Interviewer: The starting design is an antibody Fv against a DUF1877 family protein from Bacillaceae.

Target: MGYDISLYKIPTKLKDQYINEDDLYDIAYGDDDENYLLAYTNFSMGNPKSSDFAEVFDIFLTNNDYFKIYKMSDYHEAKSRLQTMDIDDGLLERINKFLNIIENELNKGEIIFFCCG

Starting design: VH: DVQLQESGPSLVKPSQTLSLTCSVTGDSVSSKAWSWIRKFPGNRLEYMGYVNKKGNAGYNPSLKSRISITRDTSKNQYYLDLNSVTTEDTATYYCANLLLSYWGQGTLVTVSA VL: DIVLTQSPATLSVTPGNSVSLSCRASQSVGDYLHWYQQKSHESPRLLIKFVSTLASGIPSRFSGSGSGTDFTLSINSVETEDFGMYFCQQNNQPTYTFGGGTKLEIK

How does it sit?

Designer: Mostly along a target helix, from H76 to T84, and the following loop. Numbering sequentially along each chain, VL Y32, K49 and F50 meet the target around H76 and E77, while VL N91, N92 and Y96 hydrogen-bond to target Q83. VH Y50 and L98 rest against target T84, and VH N52 and N56 hydrogen-bond to target D86. These structures and every outcome come from computation, with nothing measured in an assay.

Interviewer: What happens with VH Y50W, VL T53N and VL P94D together?

Designer: The mutant scores far below the starting design. In that parent, VH Y50 in CDR-H2 lies against target T84, while VL T53 and P94 only graze the target. The mutant has no reliable placement. Tryptophan may be too bulky there, but the three changes cannot be separated.

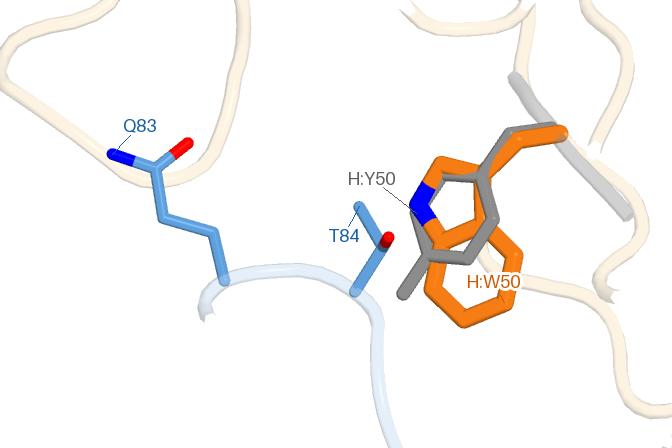
VH Y50W near target Q83 and T84, overlaid on the parent's pose, with the old side chain gray, the new one orange and target residues blue. In every panel, a dashed line is a polar contact in that particular model; the text counts only contacts that most of the models share.

Interviewer: And VH N52P and L98Y with VL F50W?

Designer: Predicted binding is much weaker, and the binding mode is uncertain. VH N52 hydrogen-bonds to target D86 and the backbone of target T84, which a proline side chain cannot do. The other changes add bulk, VH L98Y beside target T84 and VL F50W beside target H76 and E77. Any of them could contribute.

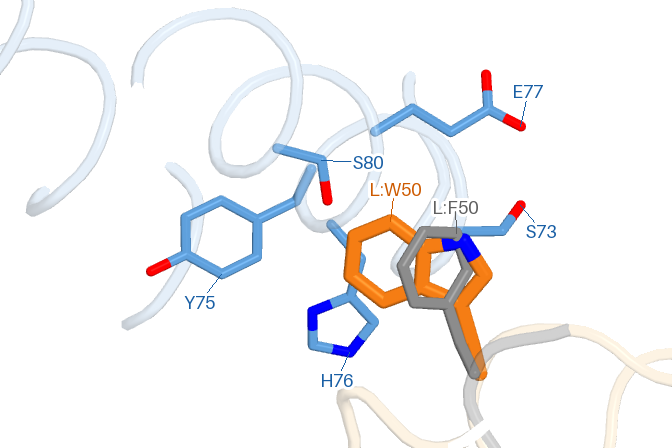
VL F50W, overlaid on the parent's pose, near target H76, E77 and S80.

Interviewer: What about VH L98Y alone?

Designer: It is far inferior by the score. The parent's CDR-H3 leucine sits against target T84, and tyrosine there is enough to leave no convincing complex. I infer that the large, rigid ring lacks room against the helix.

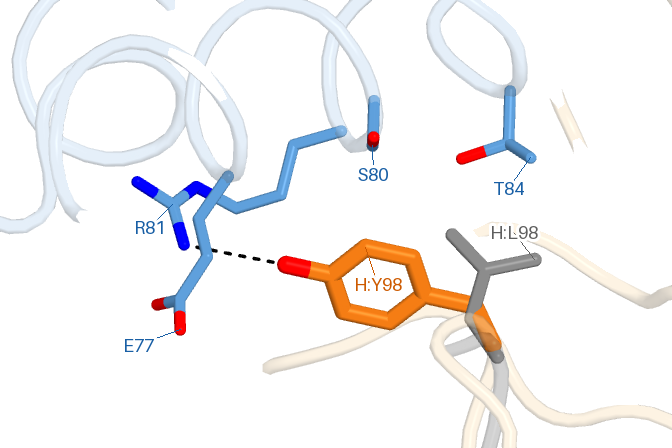
VH L98Y with target E77, S80, R81 and T84.

Interviewer: How do VH Y50P and L99R fare with VL F50Y?

Designer: They are expected to reduce affinity greatly. Proline removes the ring lying on target T84, while the other changes make two hydrophobic neighbours of target E77 more polar. Arginine could in principle pair with that glutamate, but no dependable structure emerges to show it.

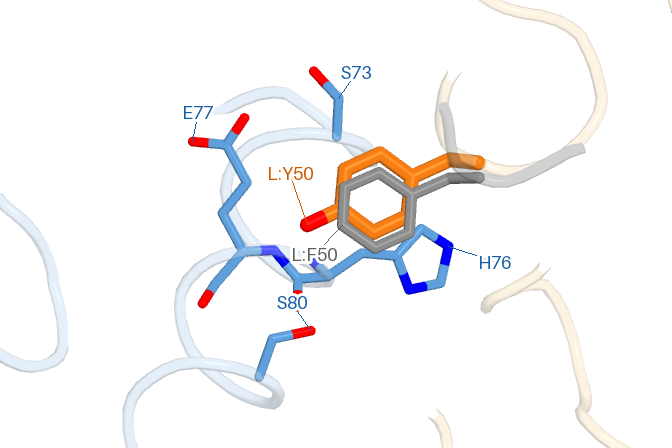
VL F50Y, superposed on the parent's pose, beside target S73, H76, E77 and S80.

Interviewer: What does VL Y96W do?

Designer: It scores above the parent and is carried forward. This CDR-L3 position keeps its hydrogen bond to target Q83, and the broader ring adds packing against target Q83 and T84. VH L98 also reaches target R81, and VH L99 target S80. The extra packing plausibly outweighs the lost bond from the VL N92 backbone to target Q83.

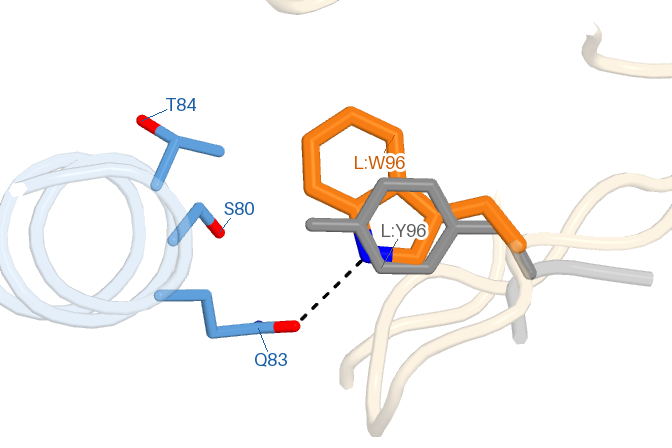
VL Y96W with target S80, Q83 and T84.

Interviewer: On that parent, what about VH K53R and K54S with VL D31E?

Designer: Predicted binding is essentially unchanged, so the parent stays. VH R53 leans on target E55 as lysine does, and VL E31 preserves the contact with target H76. Serine at VH 54 gives up a salt bridge to target D52, suggesting that the bridge is dispensable or its loss is offset.

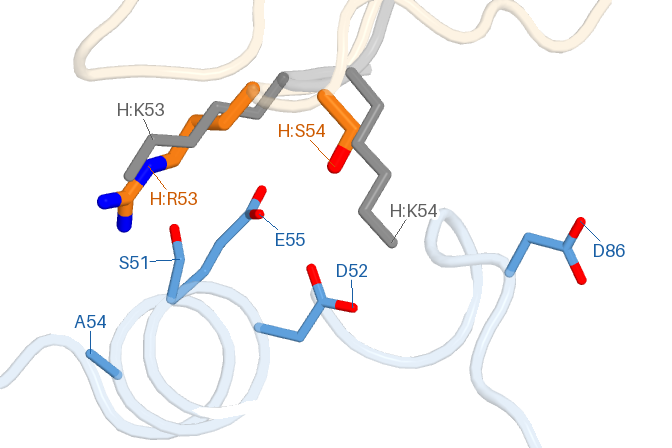
VH K53R and K54S near target D52, E55 and D86.

Interviewer: And VH L98D and L99M with VL Y32W?

Designer: This mutant scores far below the parent and cannot be placed with confidence. The two VH leucines cover target E77, S80, R81 and T84, where burying an aspartate could be costly. VL Y32, in CDR-L1, hydrogen-bonds to target H76 and touches target K79, a fit tryptophan may disturb. Neither explanation is isolated.

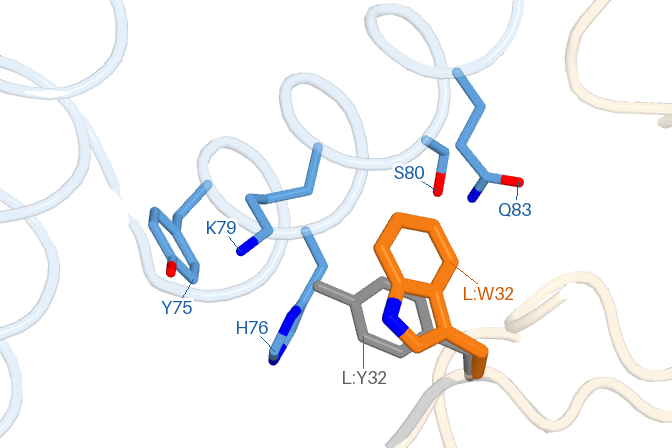
VL Y32W, overlaid on the parent's pose, near target H76, K79 and S80.

Interviewer: Suppose VH K53R and VL D31E come with VH L98G.

Designer: Predicted binding is stronger, and this becomes the parent. VH R53 now forms salt bridges with target D52 and E55, and VL E31 still meets target H76. Glycine has no lasting target contact, but neighbouring VH L99 picks up target R81. Removing the side chain may let the Fv settle differently. The earlier mutant with VH K53R also carries VH K54S, though, so the comparison does not isolate glycine.

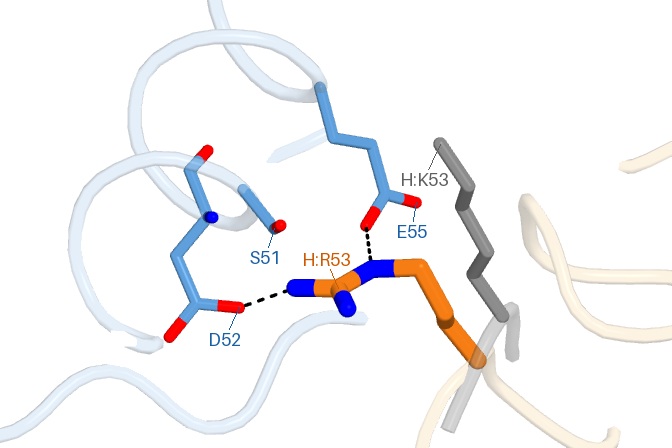
VH K53R with target S51, D52 and E55.

Interviewer: What comes of VL T53D?

Designer: It scores about level with the parent and is not kept. Either side chain at this CDR-L2 position only brushes target S73, so it probably lies too far out to matter much. A new contact between VH N56 and target D86 brings no evident benefit.

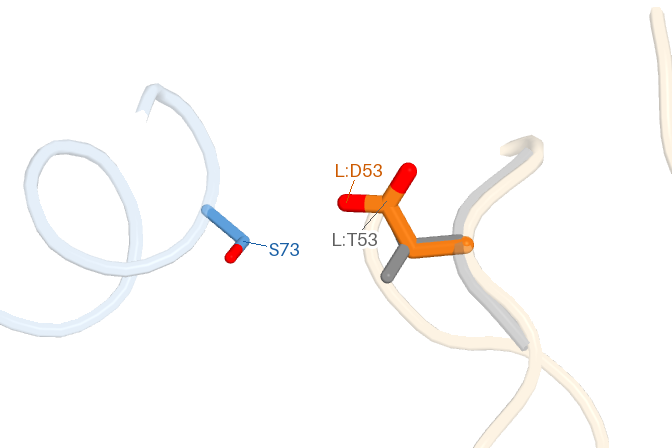
VL T53D beside target S73.

Interviewer: How about VH K54S with VL P94L and the reversal VL W96Y?

Designer: The combination is superior by the score, and all three changes carry forward. VH S54 rests against target D86, giving up lysine's bonds to target D52 and D86. VL L94 only skims target Q83 and T84. VL Y96 loses tryptophan's packing but still hydrogen-bonds to target Q83, and the VL N92 backbone bond to that residue returns. VH R53 loses its bridge to target E55. With such mixed effects, the contacts do not readily explain the gain.

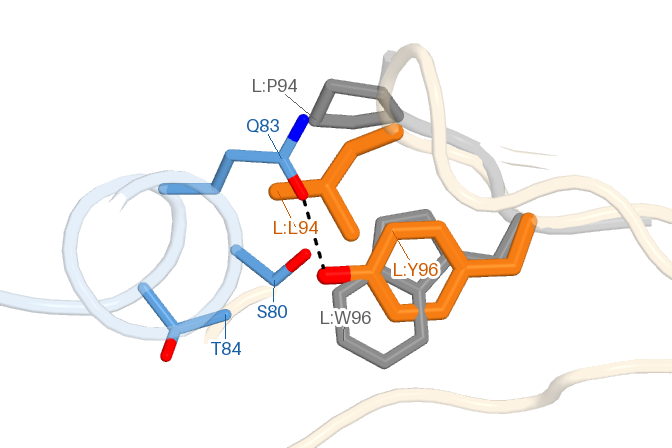
VL W96Y and P94L near target S80, Q83 and T84.

Interviewer: What if that position changes again, as VL Y96E?

Designer: That is expected to reduce affinity sharply, and no trustworthy pose remains. Both tyrosine and tryptophan offer target Q83 a hydrogen bond from an aromatic side chain. Glutamate can accept hydrogen bonds, but it probably leaves a gap and buries an unpaired charge.

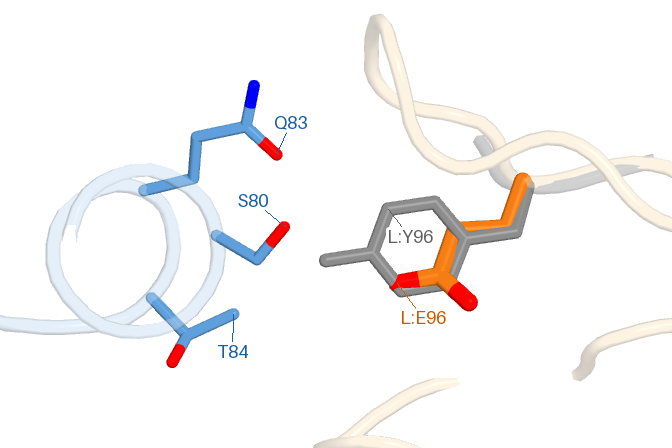
VL Y96E with target S80, Q83 and T84.

Interviewer: And VH Y50S and N52H with VL F50L?

Designer: They score far below the parent. Serine loses the contact with target T84, and leucine the one with target E77. Histidine keeps the bond to the target T84 backbone and adds one to target E55, but VH N56 loses its bond to target D86 and VH R53 its bridge to target D52. The new bonds apparently cannot repay those losses.

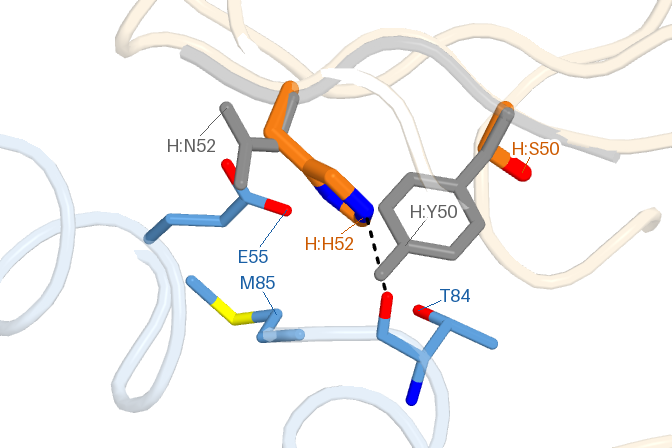
VH N52H and Y50S near target E55, T84 and M85, with the parent overlaid on the mutant's pose.

Interviewer: What does VH N52D do by itself?

Designer: Predicted binding is weaker. Asparagine's hydrogen bonds to target D86 and the target T84 backbone disappear, as do those from VL N92 and Y96 to target Q83. Aspartate is similar in size, so the likely causes are the missing amide donor and a negative charge beside target D86.

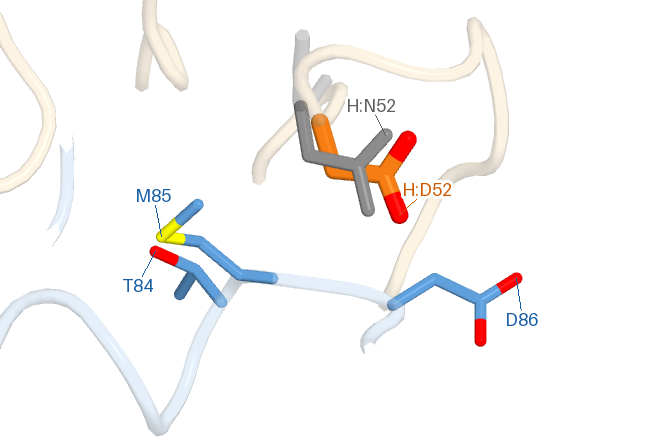
VH N52D with target T84, M85 and D86.

Interviewer: How does VH R53D fare with VL F50Y and N92I?

Designer: By the score, it is much inferior. Aspartate replaces the salt bridge to target D52 with a like charge near target D52 and E55. VL Y50 gains a hydrogen bond to target S80, while VL I92 loses the backbone bond to target Q83. Repulsion is a plausible cause, though not separable from the rest.

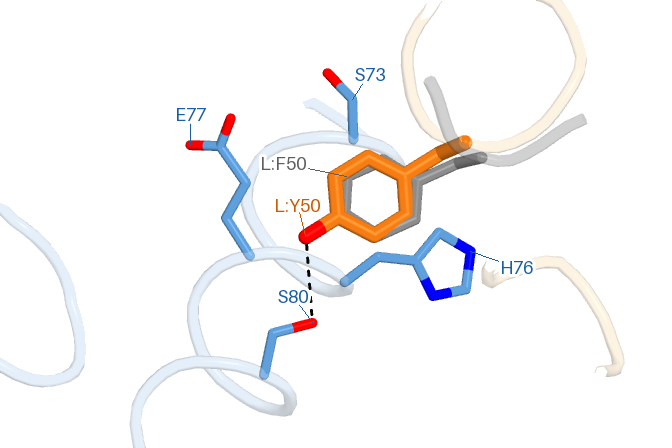
VL F50Y with target S73, H76, E77 and S80.

Interviewer: What about VH Y50K with VL Y32R and F50Y?

Designer: Predicted binding is far weaker, with no well-defined complex. Flexible, positive side chains replace the rings against target T84, H76 and K79, and VL R32 might repel target K79. VL F50Y only appears alongside other changes, so its own effect is unknown.

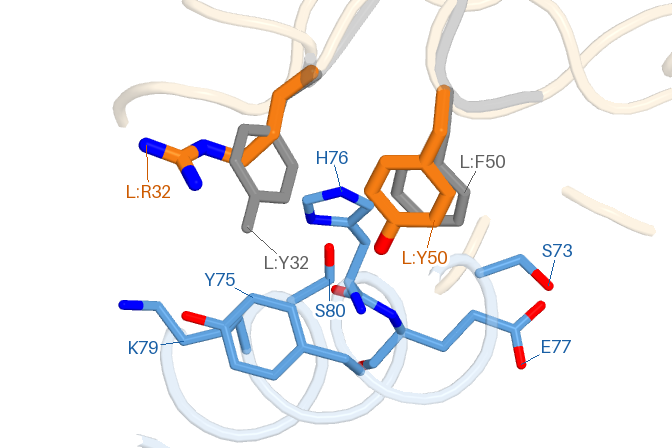
VL Y32R and F50Y, superposed on the parent's pose, near target H76, E77 and K79.

Interviewer: And VH L99H?

Designer: It scores far below the parent. Leucine spans target E77, S80 and R81, whereas histidine barely reaches target R81. Leucine probably suits the carbon stems of those charged side chains better than a polar ring does. New bonds from VH R53 to target S51 and E55 do not compensate.

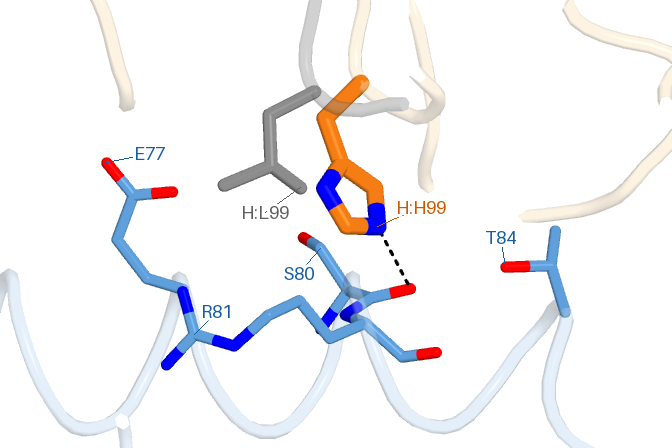
VH L99H with target E77, S80, R81 and T84.

Interviewer: Which design comes out best overall?

Designer: The one carrying VH K53R, K54S and L98G with VL D31E and P94L. It scores far above the start, and its confidently predicted interface also includes a salt bridge from VH K32 to target E55.

Final design: VH: DVQLQESGPSLVKPSQTLSLTCSVTGDSVSSKAWSWIRKFPGNRLEYMGYVNRSGNAGYNPSLKSRISITRDTSKNQYYLDLNSVTTEDTATYYCANGLLSYWGQGTLVTVSA VL: DIVLTQSPATLSVTPGNSVSLSCRASQSVGEYLHWYQQKSHESPRLLIKFVSTLASGIPSRFSGSGSGTDFTLSINSVETEDFGMYFCQQNNQLTYTFGGGTKLEIK

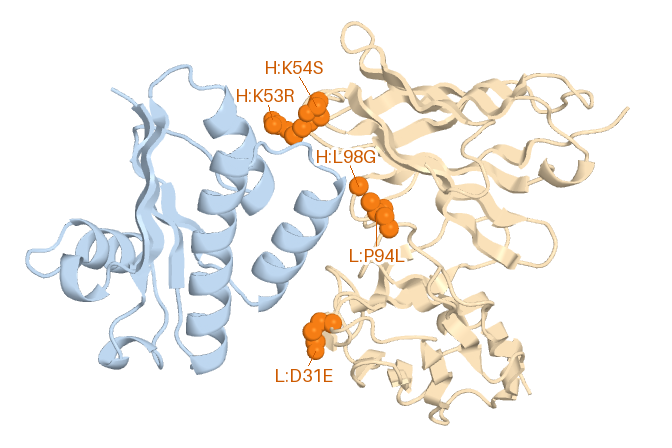
The final complex, with the target pale blue, the binder pale orange and side chains that differ from the start as orange spheres.

Interviewer: So what does this target want from a binder?

Designer: From single changes, the predictions favor leucine at VH 99 against the target helix, a hydrogen-bond-donating amide at VH 52 for target T84 and D86, and an aromatic residue at VL 96 that bonds to target Q83.

Less certainly, since the evidence comes from combinations, they favor arginine at VH 53 facing target D52 and E55, glycine at VH 98, and the original rings at VH 50, VL 32 and VL 50. The best design also keeps polar links from VH N56 to target D86, VL K49 to target E77, and VL N91 and N92 to target Q83.

They argue against tyrosine at VH 98, histidine at VH 99, and acidic side chains at VH 52, VL 96 and probably VH 53.